# Design review: an antibody Fv against MxaD

The target is the MxaD protein from Pseudomonadota.

Target sequence: MRALALAAAVVAMASGAATAHGPTRQKLVESVEIDKPVEKVWAVIGNFDALSKWHPVIASSVADKGNDIGSTRHLVLKAPGDPSFDEVLDKYDAGAHSYKYEIPKVDPKVLPVNNYTSTLSVSDNGKGGSTVEWKGAFYRGYMLNDPPEDLNDENSVKAVRGVYRAGLDNLKKVVETAP

Starting heavy (HC) and light (LC) chains, each numbered sequentially: VH: EVQLVQSGPELKKPGASVKVSCKASGYTNTDVLLNWVRQAPGQGLEWMGWIDAKTGKTTYADDFKGRFVFSLDTSVSTAYLQISSLKAEDTAVYYCERSPSDPNWGQGTLVTVSS VL: DIQVTQSPSSLSASVGDRVTITCITSTDIKKFLNWYQQKPGKVPKLLISGALFRHPGVPSRFSGSGSGTDFTLTISSLQPEDVATYYCLQDDSWGETFGQGTKVEIK

Predicted structure:
Amino acid sequence: MRALALAAAVVAMASGAATAHGPTRQKLVESVEIDKPVEKVWAVIGNFDALSKWHPVIASSVADKGNDIGSTRHLVLKAPGDPSFDEVLDKYDAGAHSYKYEIPKVDPKVLPVNNYTSTLSVSDNGKGGSTVEWKGAFYRGYMLNDPPEDLNDENSVKAVRGVYRAGLDNLKKVVETAP
Amino acid sequence: EVQLVQSGPELKKPGASVKVSCKASGYTNTDVLLNWVRQAPGQGLEWMGWIDAKTGKTTYADDFKGRFVFSLDTSVSTAYLQISSLKAEDTAVYYCERSPSDPNWGQGTLVTVSS
Amino acid sequence: DIQVTQSPSSLSASVGDRVTITCITSTDIKKFLNWYQQKPGKVPKLLISGALFRHPGVPSRFSGSGSGTDFTLTISSLQPEDVATYYCLQDDSWGETFGQGTKVEIK
């Protein structure tokens, strides 16, 4: 089972000569415009345990301390073998409609990242709607100089982008079609 | 194998504006952040901020909010740094750098501001 | 912005000496710290990423250590070609911060 099973999306072509290098910090920002007020969007995404209610590849999301700092959400994925991992809430600001979390450890075959941190937020887009922004910062799934292709920088970014796009695109649909 | 080629040196007077370019050549991928870094003569490196090569969204370091504007022309794979209302203390080498790529720094652009 | 304090600002040592450069950050940045070497007139060169991981071609006398807020670059046996200014860079999330730099010279 490849880690890219989480990303419904893009098969990237392996580029050029494999050049050995140390891991570099990958940074990724994805967003979506939603034609609903910030409060409507935050009602869907704002609880740390809510991920499975809007993210199409998350089978379940259970947090042990709600939105308190240090809360751990256990994610089970919709993939063969029911792969899972934990995420820990680092910062929560309901007034700013934002939270930050990290993955302390994950099997790189499930998600090819190390030292992953992320922020999910929603803001007023000035047009009566909202911008939802999902930011990630991480190292590739293999930290030594000569990574296997599926654990290299490029495929690490593609895997995380696939997760972010699948979630954000479905969130737009869910929020905009709710009564 | 991406190379970053920056525009040539600039000599400007205080109060003028300057626009430094940073062109990506070779294999181009827009799924990266492009950083701008300043180094005044004899001084250390300062991170100025980044622009998302895919979306054009920007983040500025606190000391660079205002007169410094990053922009992007994706049709020619070129990023720009514009500095308005130039001051003598803006005299520096300005680098672009493709994070998170393997050491992918532009060669630097010297901007000199003197009366 | 995350503050980074690098020390010393300069040092002078003999060939063969062990050299240590430190960076302290204002907040926990885990291992999201890089070390760069800049020789006069050159662009900066990445030595170490992720606090610990040498970039290919970097001599084994260079090593990084630390996590959280305290980070160290060590040159186990200083060589003449190591004369340069060294910078740490914190790269936690949505911003970067260079340390002030450490100029290393041979006595």
């Amino acid at each position: 089972m490849r880690a890219l099973a989480l990303a419904a999306a893009v098969v990237a072509m392996a580029s050029g000569a494999a050049t050995a290098h140390g891991p570099t910090r990958q940074k990724l920002v994805e967003s979506v415009e939603i034609d609903k007020p910030v409060e409507k969007v935050w009602a869907v995404i704002g609880n740390f345990d809510a991920l499975s209610k809007w993210h199409p590849v998350i089978a379940s999301s259970v947090a042990d301390k709600g939105n308190d700092i240090g809360s751990t959400r256990h994610l089970v994925l919709k993939a063969p073998g029911d792969p899972s991992f934990d995420e820990v809430l680092d910062k929560y600001d309901a007034g700013a409609h934002s939270y930050k979390y990290e993955i302390p450890k994950v099997d790189p075959k499930v998600l090819p990242v190390n030292n992953y941190t992320s922020t999910l937020s929603v803001s007023d887009n000035g047009k009566g709607g909202s911008t939802v922004e999902w930011k990630g910062a991480f190292y590739r799934g293999y930290m030594l100089n000569d990574p296997p292709e599926d654990l290299n920088d490029e495929n690490s970014v593609k895997a995380v982008r696939g997760v972010y796009r699948a979630g954000l695109d479905n969130l737009k649909k869910v929020v905009e079609t709710a009564p | 194998e991406v190379q970053l080629v920056q525009s040539g040196p600039e000599l400007k007077k205080p109060g003028a504006s300057v626009k430094v370019s940073c062109k990506a050549s070779g294999y181009t991928n827009t799924d990266v952040l492009l950083n701008w870094v300043r180094q005044a003569p004899g001084q250390g490196l300062e991170w100025m901020g980044w622009i998302d090569a895919k979306t054009g969204k920007t983040t500025y370091a606190d000391d660079f909010k205002g007169r410094f504007v990053f922009s992007l022309d994706t049709s020619v794979s070129t990023a720009y740094l514009q500095i308005s209302s130039l001051k003598a203390e803006d005299t520096a080498v300005y680098y672009c750098e493709r994070s998170p790529s393997d050491p992918n720094w532009g060669q630097g652009t010297l901007v000199t501001v003197s009366s | 912005d995350i503050q980074v304090t690098q020390s010393p600002s300069s040092l002078s040592a003999s060939v063969g000496d062990r050299v240590t450069i430190t960076c302290i950050t204002s907040t926990d940045i885990k291992k999201f710290l890089n070390w760069y070497q800049q020789k006069p007139g050159k662009v900066p060169k990445l030595l170490i990423s992720g606090a610990l991981f040498r970039h290919p071609g970097v001599p084994s006398r260079f090593s990084g250590s630390g996590s959280g807020t305290d980070f160290t670059l060590t040159i186990s046996s200083l060589q003449p070609e190591d004369v340069a200014t060294y910078y740490c860079l914190q790269d936690d999330s949505w911003g970067e911060t260079f340390g002030q730099g450490t100029k290393v010279e041979i006595k």

All structures and binding outcomes here come from computation, not measurement.

## Round 1

HC D102Y replaces a CDR-H3 residue resting against target H21. LC S49W replaces a framework serine that hydrogen-bonds to the backbone of target P23.

Predicted binding is far weaker, so the starting design remains the running best. No reliable bound arrangement emerges. Either ring may crowd this target loop.

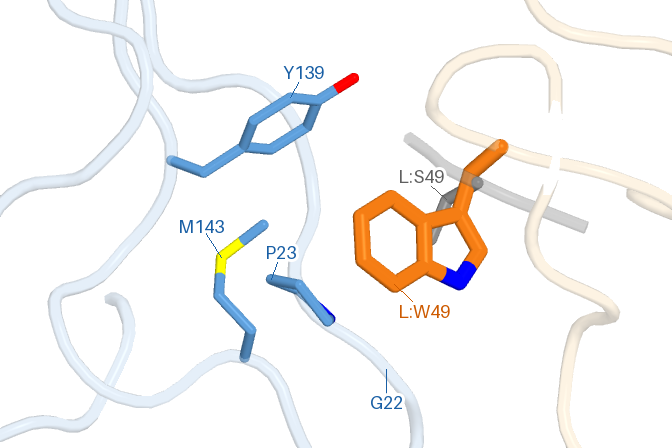
LC S49W near target P23 and Y139, with the old side chain gray, the new one orange and target residues blue. These views use one predicted model apiece and draw its polar contacts as dashes; a bond that most other predictions lack is treated as absent in the text.

## Round 2

HC Y27F changes a CDR-H1 residue with no lasting target contact, and LC R54Y a CDR-L2 residue that grazes target G22 and N145.

Predicted binding is essentially unchanged, and neither edit is kept. LC Y54 gains a backbone hydrogen bond to target N145, but both positions seem peripheral.

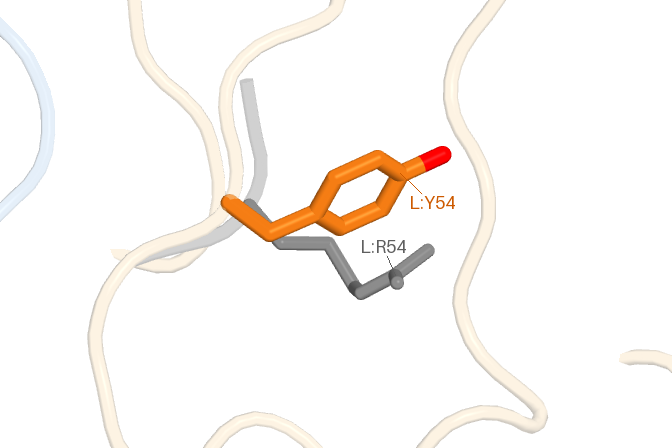
LC R54Y, with no target residue near enough to draw.

## Round 3

HC K54Y replaces a lysine paired with target E30 and close to R161. LC K31T, H55Y and W94R change residues that respectively skim target N115 and Y139, lie against H21, and cover K135 and G136.

The edits are dropped, as predicted binding is much weaker. The model cannot place the antibody with confidence. An arginine beside target K135 could be repelled, though no edit is isolated.

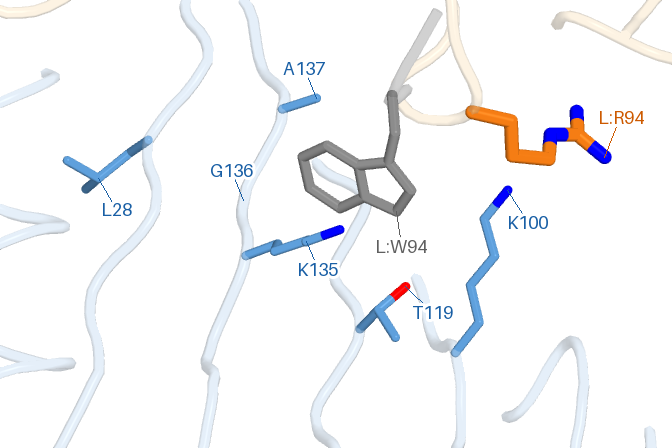
LC W94R, laid onto the earlier design's pose, near target K100, K135 and G136.

## Round 4

HC K54T removes the CDR-H2 lysine that pairs with target E30. LC F53W enlarges a CDR-L2 ring touching target P23, M143 and L144.

The result is weaker predicted binding, and the running best stands. The antibody shifts, HC T54 makes no steady contact, and LC W53 trades target L144 for Y139. The lost charge pair or the wider ring could be responsible.

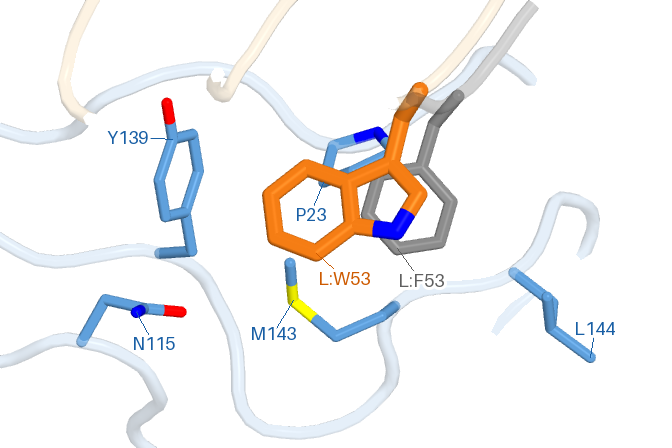
LC F53W near target P23, Y139, M143 and L144.

## Round 5

LC G50M adds a side chain in CDR-L2, where the backbone hydrogen-bonds to target Y139. LC S93R replaces a CDR-L3 serine just brushing target K27 and K100.

Predicted binding is far weaker, with no dependable docked structure, and both edits are discarded. Methionine may lack room, and arginine may be unwelcome beside the target lysines.

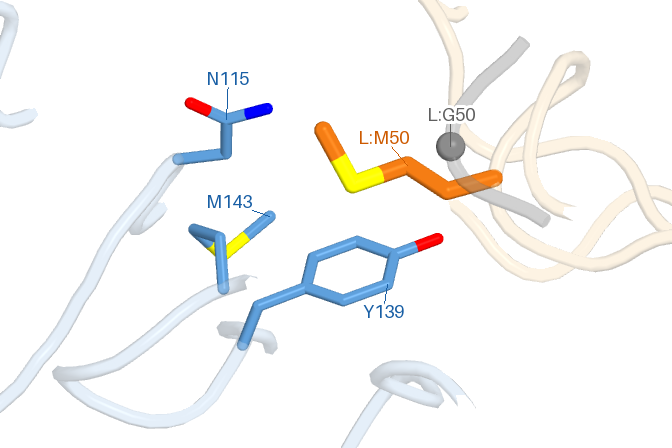
LC G50M near target N115, Y139 and M143.

## Round 6

HC Y27I changes a residue without steady target contact. LC S49E, P56D and S93H replace residues that respectively bond to the backbone of target P23, rest on A20, H21 and N145, and graze K27 and K100.

This combination makes predicted binding much weaker and is set aside. With no trustworthy complex to inspect, the cause remains unclear.

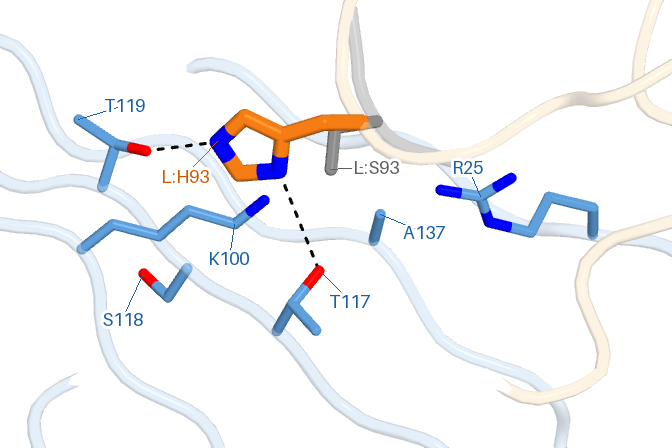
LC S93H near target R25, K100, T117 and T119.

## Round 7

HC P100Q replaces a CDR-H3 proline lying along target T24, R25 and Q26, with a backbone bond to T24. LC S93Y enlarges the serine beside target K27 and K100.

Predicted binding is far stronger, and this becomes the running best. HC Q100 retains the target T24 bond and Q26 contact. LC Y93 spreads over target K100, T117, S118, K135 and A137, and hydrogen-bonds to T119 and the K135 backbone. HC K54 loses its salt bridge to target E30. A long, neutral ring with a hydroxyl plausibly suits this strand surface, although the two edits share the credit.

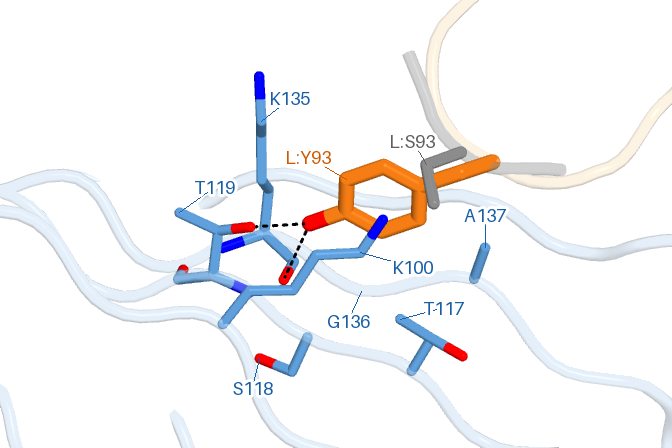
LC S93Y near target K100, T117, T119, K135 and A137.

## Round 8

HC L33F changes a CDR-H1 leucine against target K27, and HC S101T a serine skimming target H21, Q26 and D153. LC P56D replaces the proline on target A20, H21 and N145, and LC D92S an aspartate whose backbone bonds to target R25.

Much weaker predicted binding rules the set out. HC F33 also reaches target L28, HC T101 stays marginal, and LC S92 adds a backbone bond to target T117. LC D56 holds only target N145 and sits near D146. That repulsion and the lost proline packing may outweigh the additions.

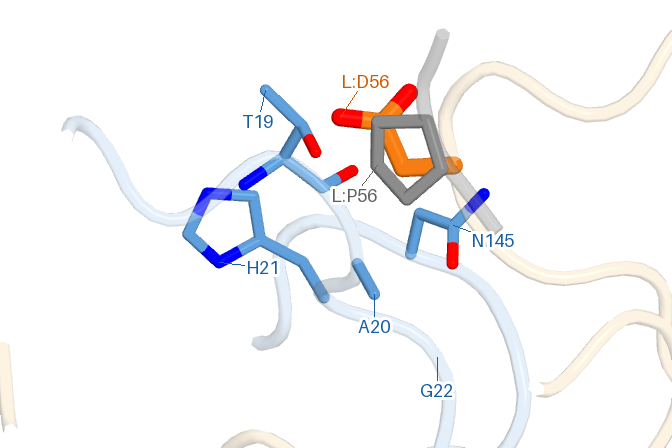
LC P56D near target A20, H21 and N145.

## Round 9

HC K57I replaces a CDR-H2 lysine that touches target V29 and pairs with E133. HC S101N changes the serine near target H21, Q26 and D153.

Predicted binding is weaker, leaving the running best in place. HC I57 keeps target V29 but loses the salt bridge, while HC N101 makes only glancing contacts. LC D92 and Y93 lose bonds to target R25 and K135, so the cost may be partly indirect.

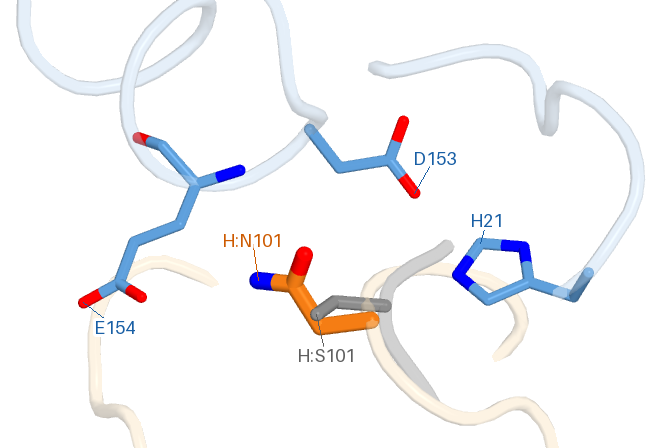
HC S101N near target H21, D153 and E154.

## Round 10

HC K57I again removes the lysine touching target V29 and E133. HC S99L and LC D92E change residues with backbone bonds to target T24 and R25, respectively. LC F32H replaces a CDR-L1 ring against target R25, N115 and Y139.

With stronger predicted binding, all these edits enter the running best. Both backbone bonds persist, HC I57 rests on target V29, and LC H32 keeps its packing while adding a hydrogen bond to target Y139. LC D91 and Y93 gain backbone bonds to target K27, though D91 loses its salt bridge there. The extra bonds may explain the gain. HC K57I has now accompanied both outcomes, so its own effect is unresolved.

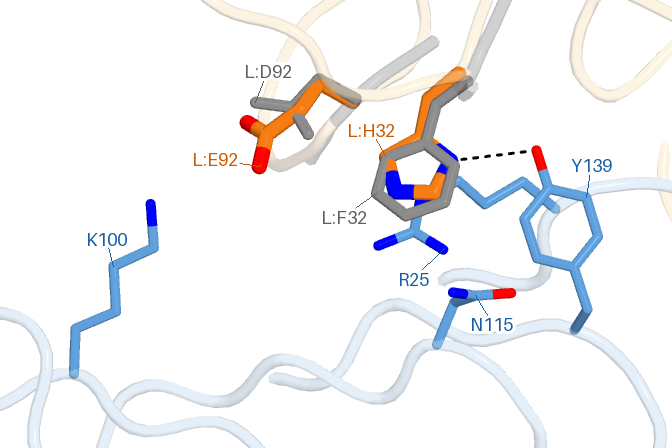
LC F32H and D92E near target R25, K100, N115 and Y139.

## Round 11

LC H55T shortens a CDR-L2 residue that touches target G22 and bonds to its backbone. LC W94Y changes the CDR-L3 ring spanning target K27, L28, V29 and K135.

The pair gives weaker predicted binding and is not retained. LC T55 scarcely reaches target G22. LC Y94 bonds to the backbone of target L28 and V29 but no longer packs against them. Broad ring contact may matter more than those bonds.

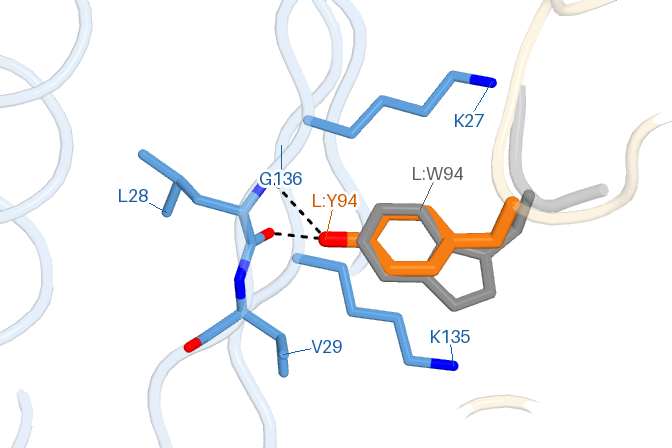
LC W94Y near target K27, L28, V29 and K135.

## Round 12

LC S49V removes the hydroxyl bonded to the backbone of target P23. LC H55Y replaces the histidine on target G22.

Predicted binding holds about level, as the running best stays. LC V49 packs against target Y139, and LC Y55 preserves the G22 contacts while reaching target T24. LC H32 loses its bond to target Y139, so gains and losses may cancel.

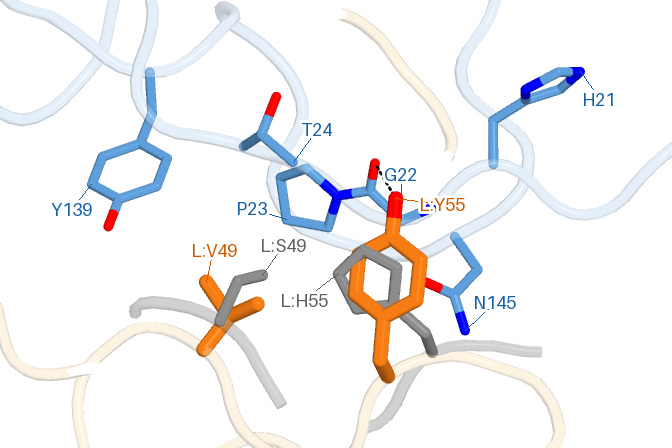
LC H55Y and S49V near target G22, P23, T24 and Y139.

## Round 13

HC L33M alone changes the leucine against target K27.

Predicted binding is stronger, and the edit joins the running best. HC M33 touches both target K27 and L28, while HC D52 and T55 gain contacts with target V29. Phenylalanine also reached L28 in round 8, amid other edits, so methionine's flexibility may be what helps CDR-H2 settle.

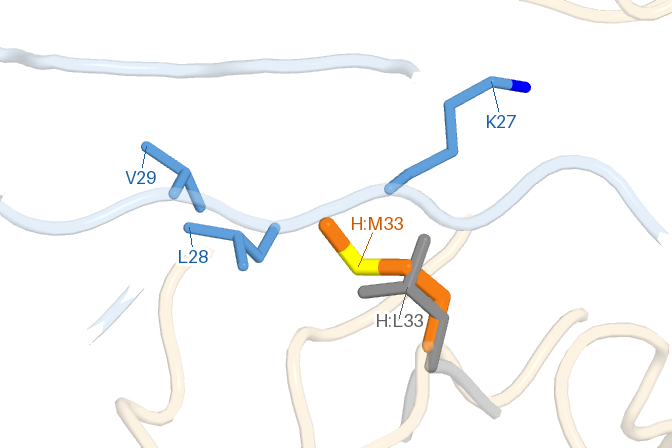
HC L33M near target K27, L28 and V29.

## Round 14

LC E92K reverses the charge of the CDR-L3 residue whose backbone bonds to target R25.

The edit is rejected because predicted binding is weaker. LC K92 keeps that bond and adds one to target T117, but HC D52 and T55 lose their bonds to target V29. Positive charge near target R25 is a likely liability.

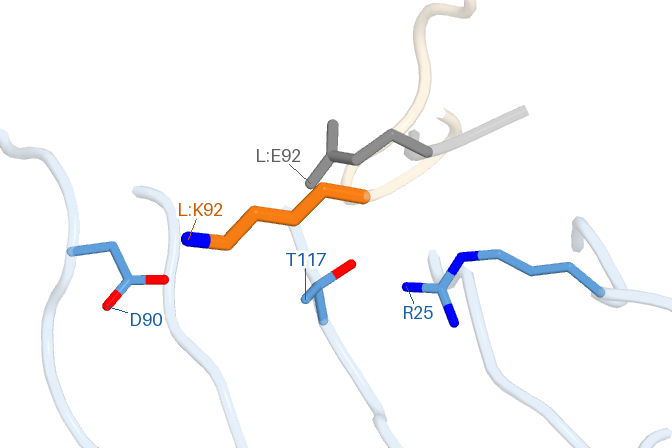
LC E92K near target R25, D90 and T117.

## What the predictions favor

The overall best comes from round 13, with far stronger predicted binding than the start. It carries HC L33M, K57I, S99L and P100Q, and LC F32H, D92E and S93Y.

Its sequences: VH: EVQLVQSGPELKKPGASVKVSCKASGYTNTDVMLNWVRQAPGQGLEWMGWIDAKTGITTYADDFKGRFVFSLDTSVSTAYLQISSLKAEDTAVYYCERLQSDPNWGQGTLVTVSS VL: DIQVTQSPSSLSASVGDRVTITCITSTDIKKHLNWYQQKPGKVPKLLISGALFRHPGVPSRFSGSGSGTDFTLTISSLQPEDVATYYCLQDEYWGETFGQGTKVEIK

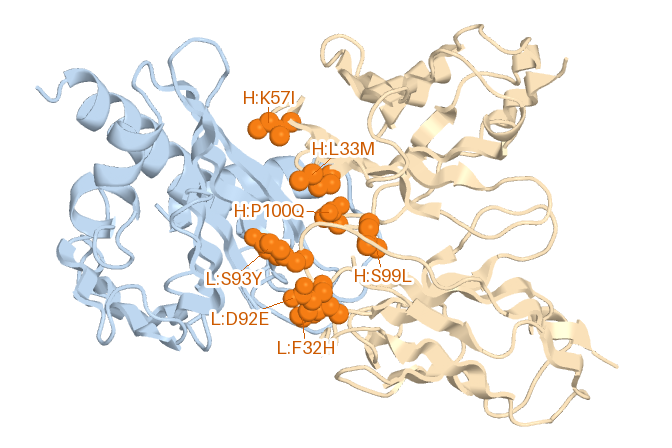
The whole final complex, with the target pale blue, the binder pale orange and side chains changed from the start as orange spheres.

The modelled interface follows target H21 through V29, with backbone hydrogen bonds from HC L99 and Q100 and from LC D91, E92 and Y93. The predictions favor tyrosine at LC 93 across the target strands around T119, tryptophan at LC 94 and flexible methionine at HC 33 beside target K27 and L28, and an acid at LC 92 near target R25. The best design also keeps rings at LC 32 and 55, proline at LC 56, and HC D31 and D52 paired with target R161.

The clearest thing to avoid is lysine at LC 92. Evidence from combined edits also argues against arginine at LC 93 or 94, aspartate at LC 56, bulk at LC 49 or 50, and replacing HC K54 or S101.